# A minibinder against an HMA domain-containing protein from Dyella

How does a small helical protein grip a surface that mixes greasy side chains, charges and exposed backbone? Covering nonpolar groups is generally favorable, but each polar group that loses its water needs a new partner. That is the problem posed by our site, which spans helix, strand and loop on an HMA domain-containing protein from Dyella.

Here is the target: MRLYTRVLIAAKPETYSQAETDELRSTIASAPGIEEIASVSKHFKGGYDVVVQLTEDSVESFLGFLWKAGYRSAI

And here is the starting binder, 75 residues long: MKERLVSLLIKSMVNAHFFRRTGNERYRKRFYYFRGQIIEVVKNNPHLKDLAIDQAELAAEDPQHRIHAEYLKAN

Here is the predicted structure of the unmutated complex.
């Protein structure tokens, strides 16, 4: 089952930039199970608020992938 | 042991996520199951405590993770 899932990603540094956003989009696009990146925006407390479409059974491996790429994240 | 802790943190928040989406008690039970294992790993590996606290605070928009973050900081 496919879902739109909001993921909060901790920024590094805690500043928003287009270069950091582009790198993040590229990393997410290479993750297993990602079918769409619906949005990437700055979270008001710092970091990134990301909405992706992926299958229900891909959520755990996606978060594992982000962790290995150096992105601490939460859903 | 760090890799195990990360896996448990991911499993915990994935189950909290699906509980929020569905209301199905099986996901809430799984969240607490993995939370118990996180507590044991941190108790036996105090040098990993800050990692668990940082992750719980990132996830703290979920009330269950907020409670967990406060528990880890106090213990």
């Amino acid at each position: 089952m496919r879902l739109y899932t909001r993921v909060l990603i901790a920024a590094k540094p805690e500043t928003y930039s287009q270069a950091e956003t582009d790198e993040l989009r590229s990393t997410i696009a290479s993750a297993p199970g990602i079918e769409e990146i619906a949005s990437v925006s700055k979270h008001f407390k710092g970091g990134y608020d990301v909405v992706v479409q992926l299958t229900e059974d891909s959520v755990e491996s996606f978060l594992g992938f982000l962790w290995k790429a150096g992105y601490r994240s939460a859903i | 042991m760090k890799e195990r802790l990360v896996s448990l943190l991911i499993k915990s928040m994935v189950n909290a996520h699906f509980f929020r989406r569905t209301g199905n008690e099986r996901y809430r039970k799984r969240f607490y199951y993995f939370r118990g294992q996180i507590i044991e790993v941190v108790k036996n590996n105090p040098h990993l405590k800050d990692l668990a606290i940082d992750q719980a605070e990132l996830a703290a928009e979920d009330p269950q993770h907020r409670i967990h973050a406060e528990y880890l900081k106090a213990n």

Every structure and binding outcome here is computed by a model, not measured. Each design is compared with the parent, meaning the best design so far.

## The first helix and the target's tail

If you make R20L in this binder, predicted binding stays about where it is. The binder's R20, in its first helix, hydrogen bonds to the backbone of target I75, while leucine finds no lasting partner. Other contacts shift and may compensate: binder H65 reaches I75, and binder D62 replaces E61 in a salt bridge to target R6. The parent stays.

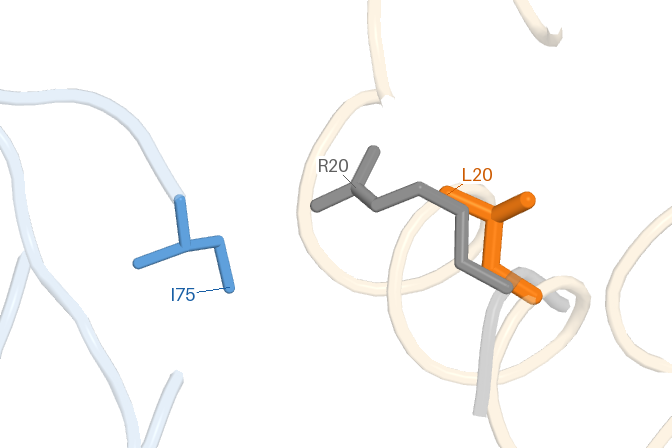
R20L beside target I75, with the old side chain gray, the new one orange and the target blue. In every panel, a dashed line is a polar contact in that particular model; the text counts only contacts that most of the models share.

Variant M13K behaves as a weaker binder in the model. Methionine lies against target L63, S73 and A74; lysine instead hydrogen bonds to the S73 backbone, and binder Q55 loses its own bond there. A charged group is probably a poor trade for that nonpolar contact.

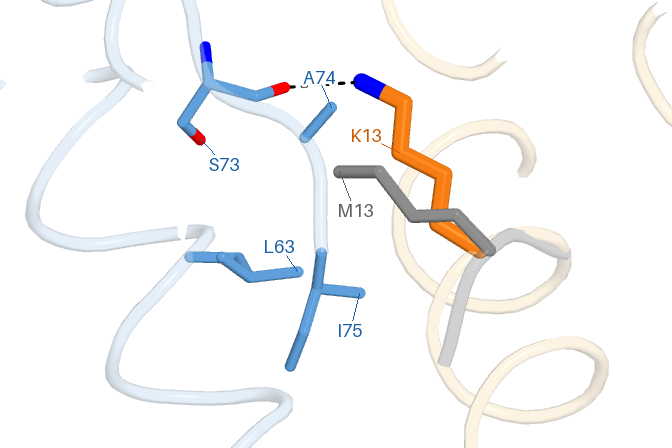
M13K with target L63, S73, A74 and I75.

All told, the A16S variant is predicted to bind more strongly, and it becomes the parent. Neither alanine nor serine at this first-helix position keeps steady contact with the target. Elsewhere, binder M13 lets go of target S73, and binder D54 loses a backbone hydrogen bond to target R72. The contacts do not explain this gain.

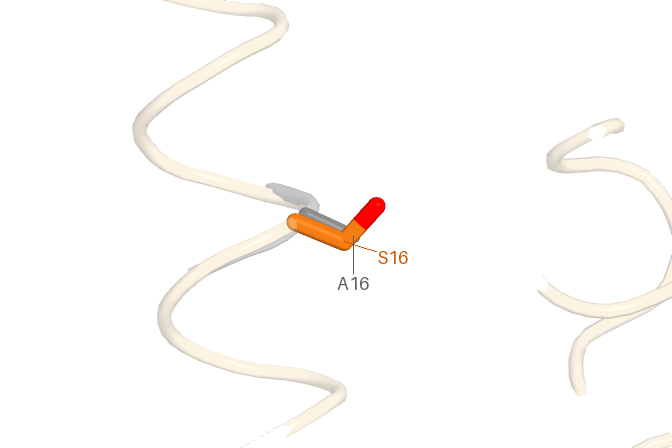
A16S, with no target residue near enough to draw.

When R20W is modeled, the complex is about as stable as before, and the change is not kept. Tryptophan, like leucine, gives up the bond to target I75 without making a steady contact of its own. That hydrogen bond appears dispensable.

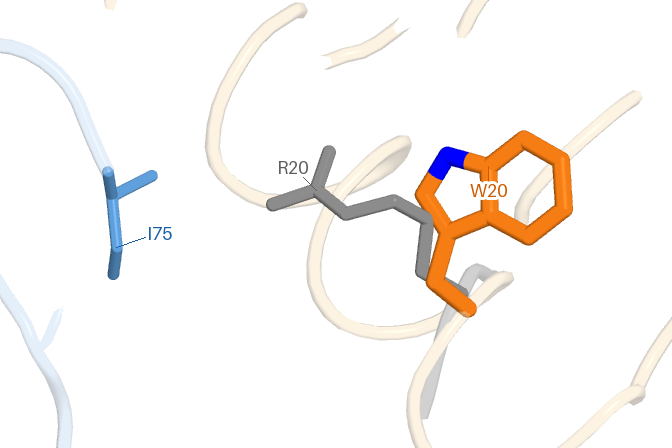
R20W beside target I75.

## Across the target's strand and helix

Let's talk about R21D. It hurts predicted binding. In the parent, R21 reaches from the first helix to lie against target L3 and hydrogen bond to the backbone of target Y4. Aspartate does neither, presumably because its side chain is short and lacks a hydrogen bond donor.

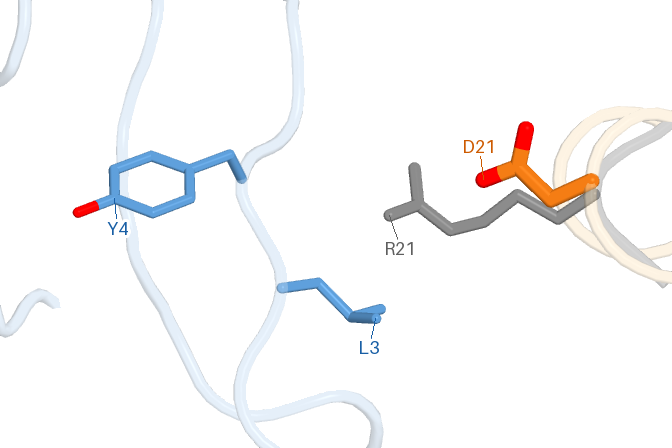
R21D with target L3 and Y4.

If you make V14F, predicted binding goes down. Valine, in the same helix, rests against target E60, and phenylalanine touches target V59 as well. The added contact does not account for a loss, though the ring may be too bulky for this spacing between helices.

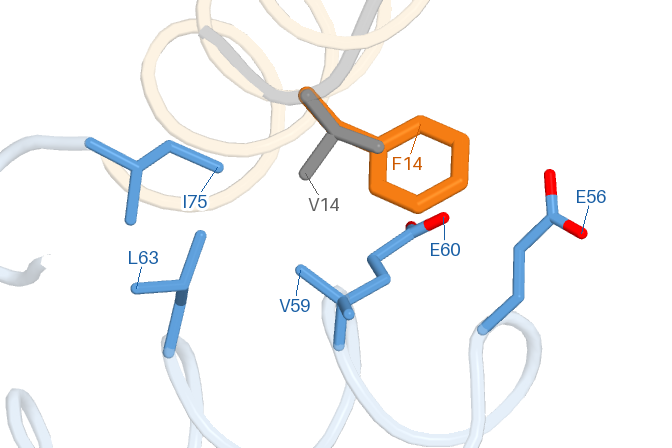
V14F with target E56, V59, E60, L63 and I75.

Variant H17A behaves much like the parent in the model and is not carried forward. Alanine still touches target I75, as histidine does, and binder R21 gains a salt bridge to target E56. Either the histidine ring contributes little, or the new bridge offsets its removal.

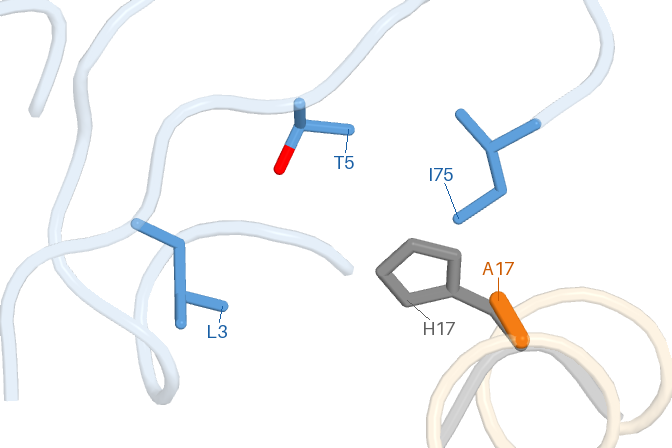
H17A with target L3, T5 and I75.

All told, the I10W variant is predicted to bind far more weakly. The binder's first-helix isoleucine sits against E60 and L63 on the target's helix; tryptophan meets L63, G64 and W67 instead. Helices can approach closely near a glycine, so a large, rigid ring here plausibly spoils the fit.

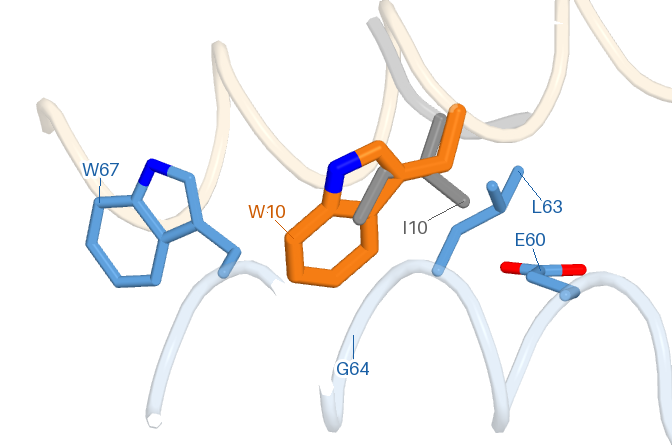
I10W with target E60, L63, G64 and W67.

When K2E is modeled, the complex is essentially unaffected, and the parent stays. Lysine, at the start of the binder, only grazes target W67, and glutamate makes no lasting contact. The position seems too peripheral for its charge to matter.

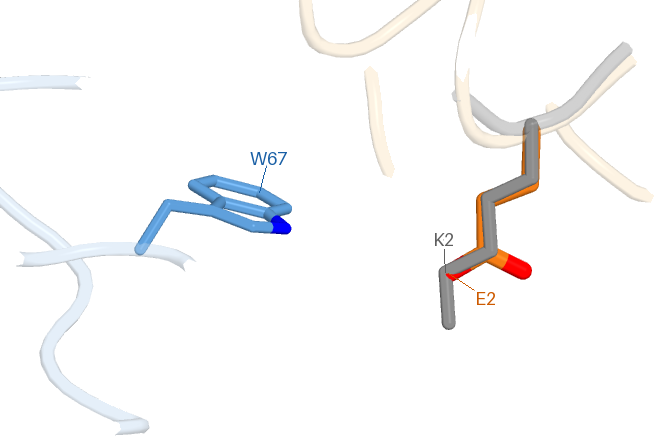
K2E near target W67.

Let's talk about L51F. It weakens predicted binding. This position approaches target W67 from the binder's third helix, and both side chains touch it. Two aromatic rings pair well only with suitable geometry, so leucine may simply fit better, although the contacts alone cannot tell us.

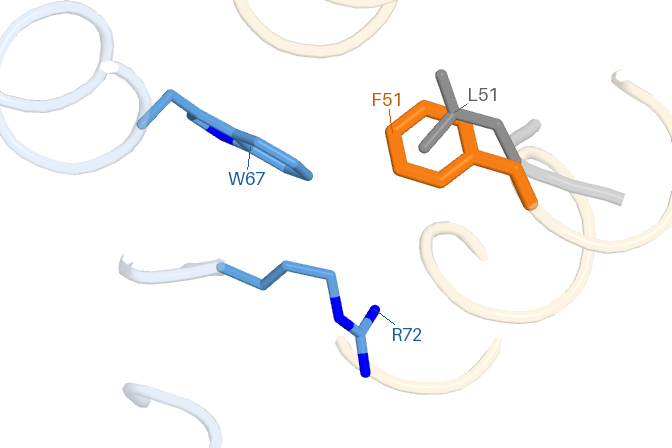
L51F with target W67 and R72.

If you make H17F, predicted binding goes up, and this design, still carrying A16S, becomes the parent. Where histidine touches only target I75, phenylalanine also reaches L3, T5 and V59, spanning the target's strand, helix and tail. A nonpolar ring probably suits this largely greasy patch. Binder Q55 also gains a hydrogen bond to target R72, while binder D54 and M13 recover their contacts with target R72 and S73, respectively.

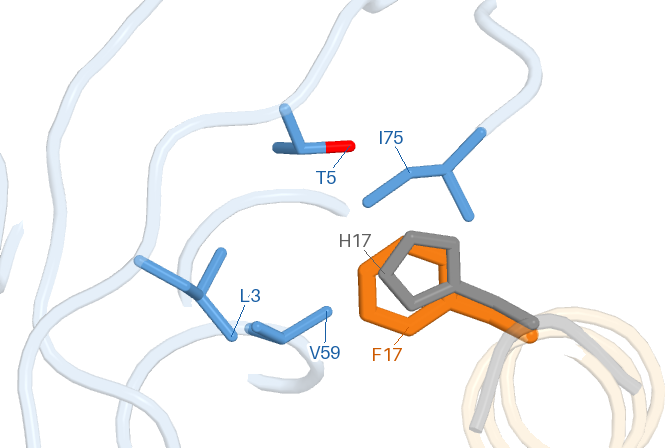
H17F with target L3, T5, V59 and I75.

Variant K11R is roughly equivalent to the parent in the model, so lysine stays. Either side chain forms a salt bridge from the first helix to target E60, which suggests that the two positive groups are interchangeable here.

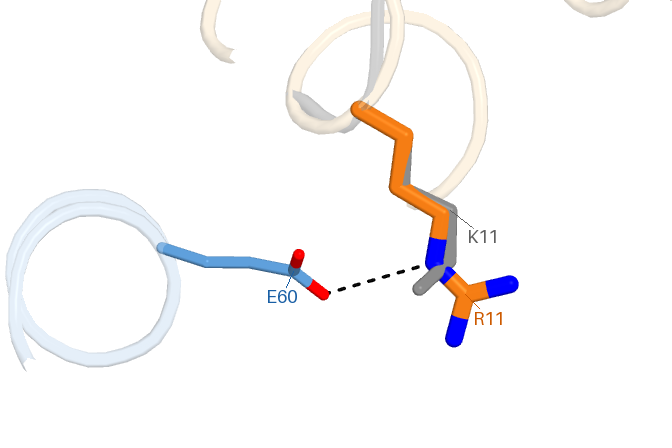
K11R beside target E60.

All told, the F17Q variant is expected to bind more weakly. Glutamine keeps contact with target I75 but loses L3, T5 and V59. Binder R21 again bridges to target E56, apparently without making up the difference. Histidine, alanine and glutamine all touch only I75, supporting the idea that phenylalanine helps by covering the wider patch.

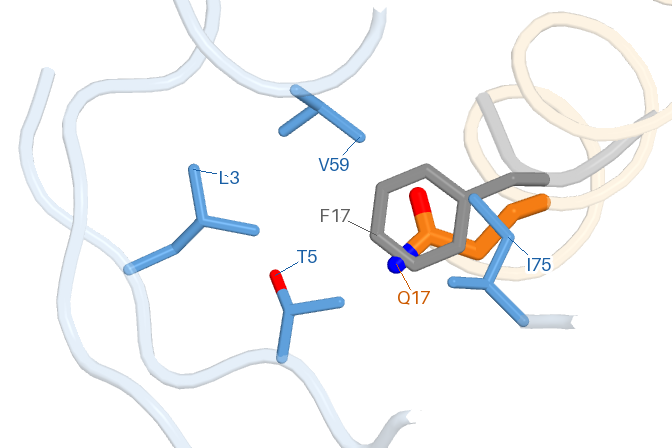
F17Q with target L3, T5, V59 and I75.

## The margins of the interface

When A59L is modeled, the complex is destabilized. Alanine, in the binder's third helix, just brushes target A74, while leucine rests against it. Binder H65 and E61 pick up contacts with target I75 and K45, respectively, but E61 loses its salt bridge to target R6. The extra bulk may displace the neighboring binder loop.

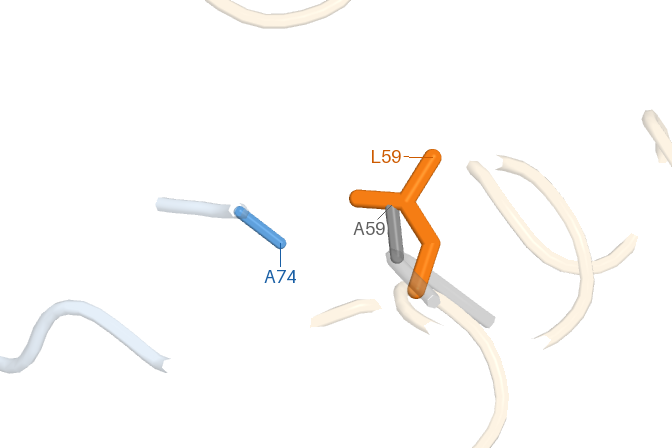
A59L beside target A74.

Let's talk about K2E, now on the parent containing F17. It again leaves predicted binding about the same and is not kept. The glancing contact with target W67 disappears, as does the hydrogen bond from binder Q55 to target R72, so neither seems essential.

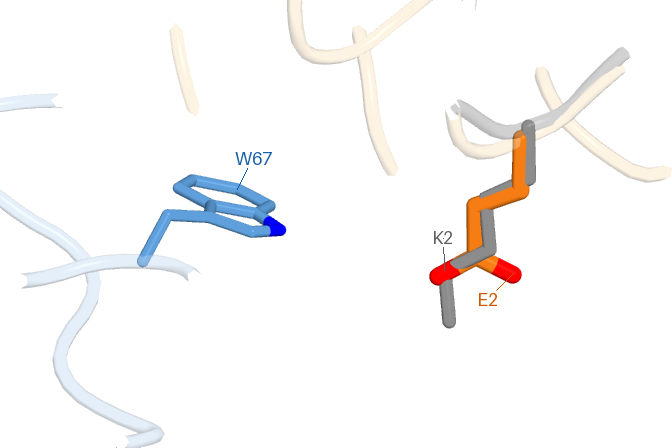
K2E shown with target W67.

If you make A59I, predicted binding goes down. Isoleucine only skims target A74, as alanine does, and the bridge from binder E61 to target R6 is lost. Both larger side chains break that bridge, making it a plausible shared cause.

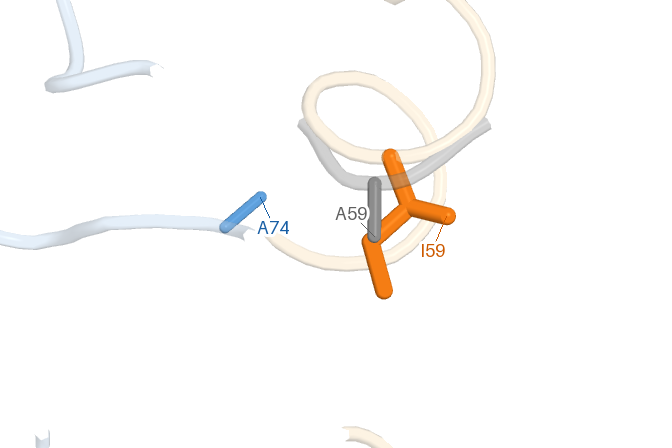
A59I beside target A74.

## The whole interface

The best design is A16S+H17F, predicted to bind far better than the start, with a confidently modeled interface.

Its sequence is: MKERLVSLLIKSMVNSFFFRRTGNERYRKRFYYFRGQIIEVVKNNPHLKDLAIDQAELAAEDPQHRIHAEYLKAN

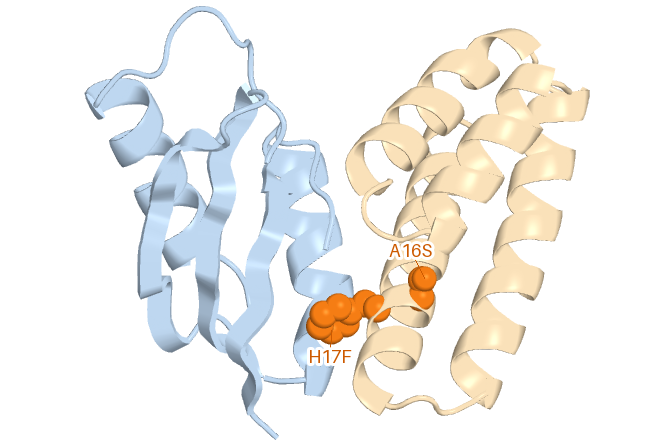
The final complex, with the target pale blue, the binder pale orange and the A16S+H17F side chains as orange spheres.

So what does this target want? On the binder's first helix, the predictions favor phenylalanine at 17, covering target L3, T5, V59 and I75. They favor keeping the nonpolar I10, M13 and V14, along with the long R21 against target L3. Lysine or arginine at binder position 11 pairs with target E60, and serine is preferred to alanine at 16 for reasons that remain unclear.

On the third helix, they favor leucine at 51 against target W67 and a small alanine at 59, which leaves binder E61 paired with target R6. Binder V6, F18, D54, Q55 and the broadly contacting L58 also form the modeled interface, though no change tests them directly. Binder positions 2 and 20 tolerate the changes tried.

The predictions disfavor lysine at 13, glutamine at 17, aspartate at 21, added bulk at 59, and aromatic rings at 14, 51 and especially 10. Among these designs, a larger side chain is favored only at 17, where it reaches a broad nonpolar patch.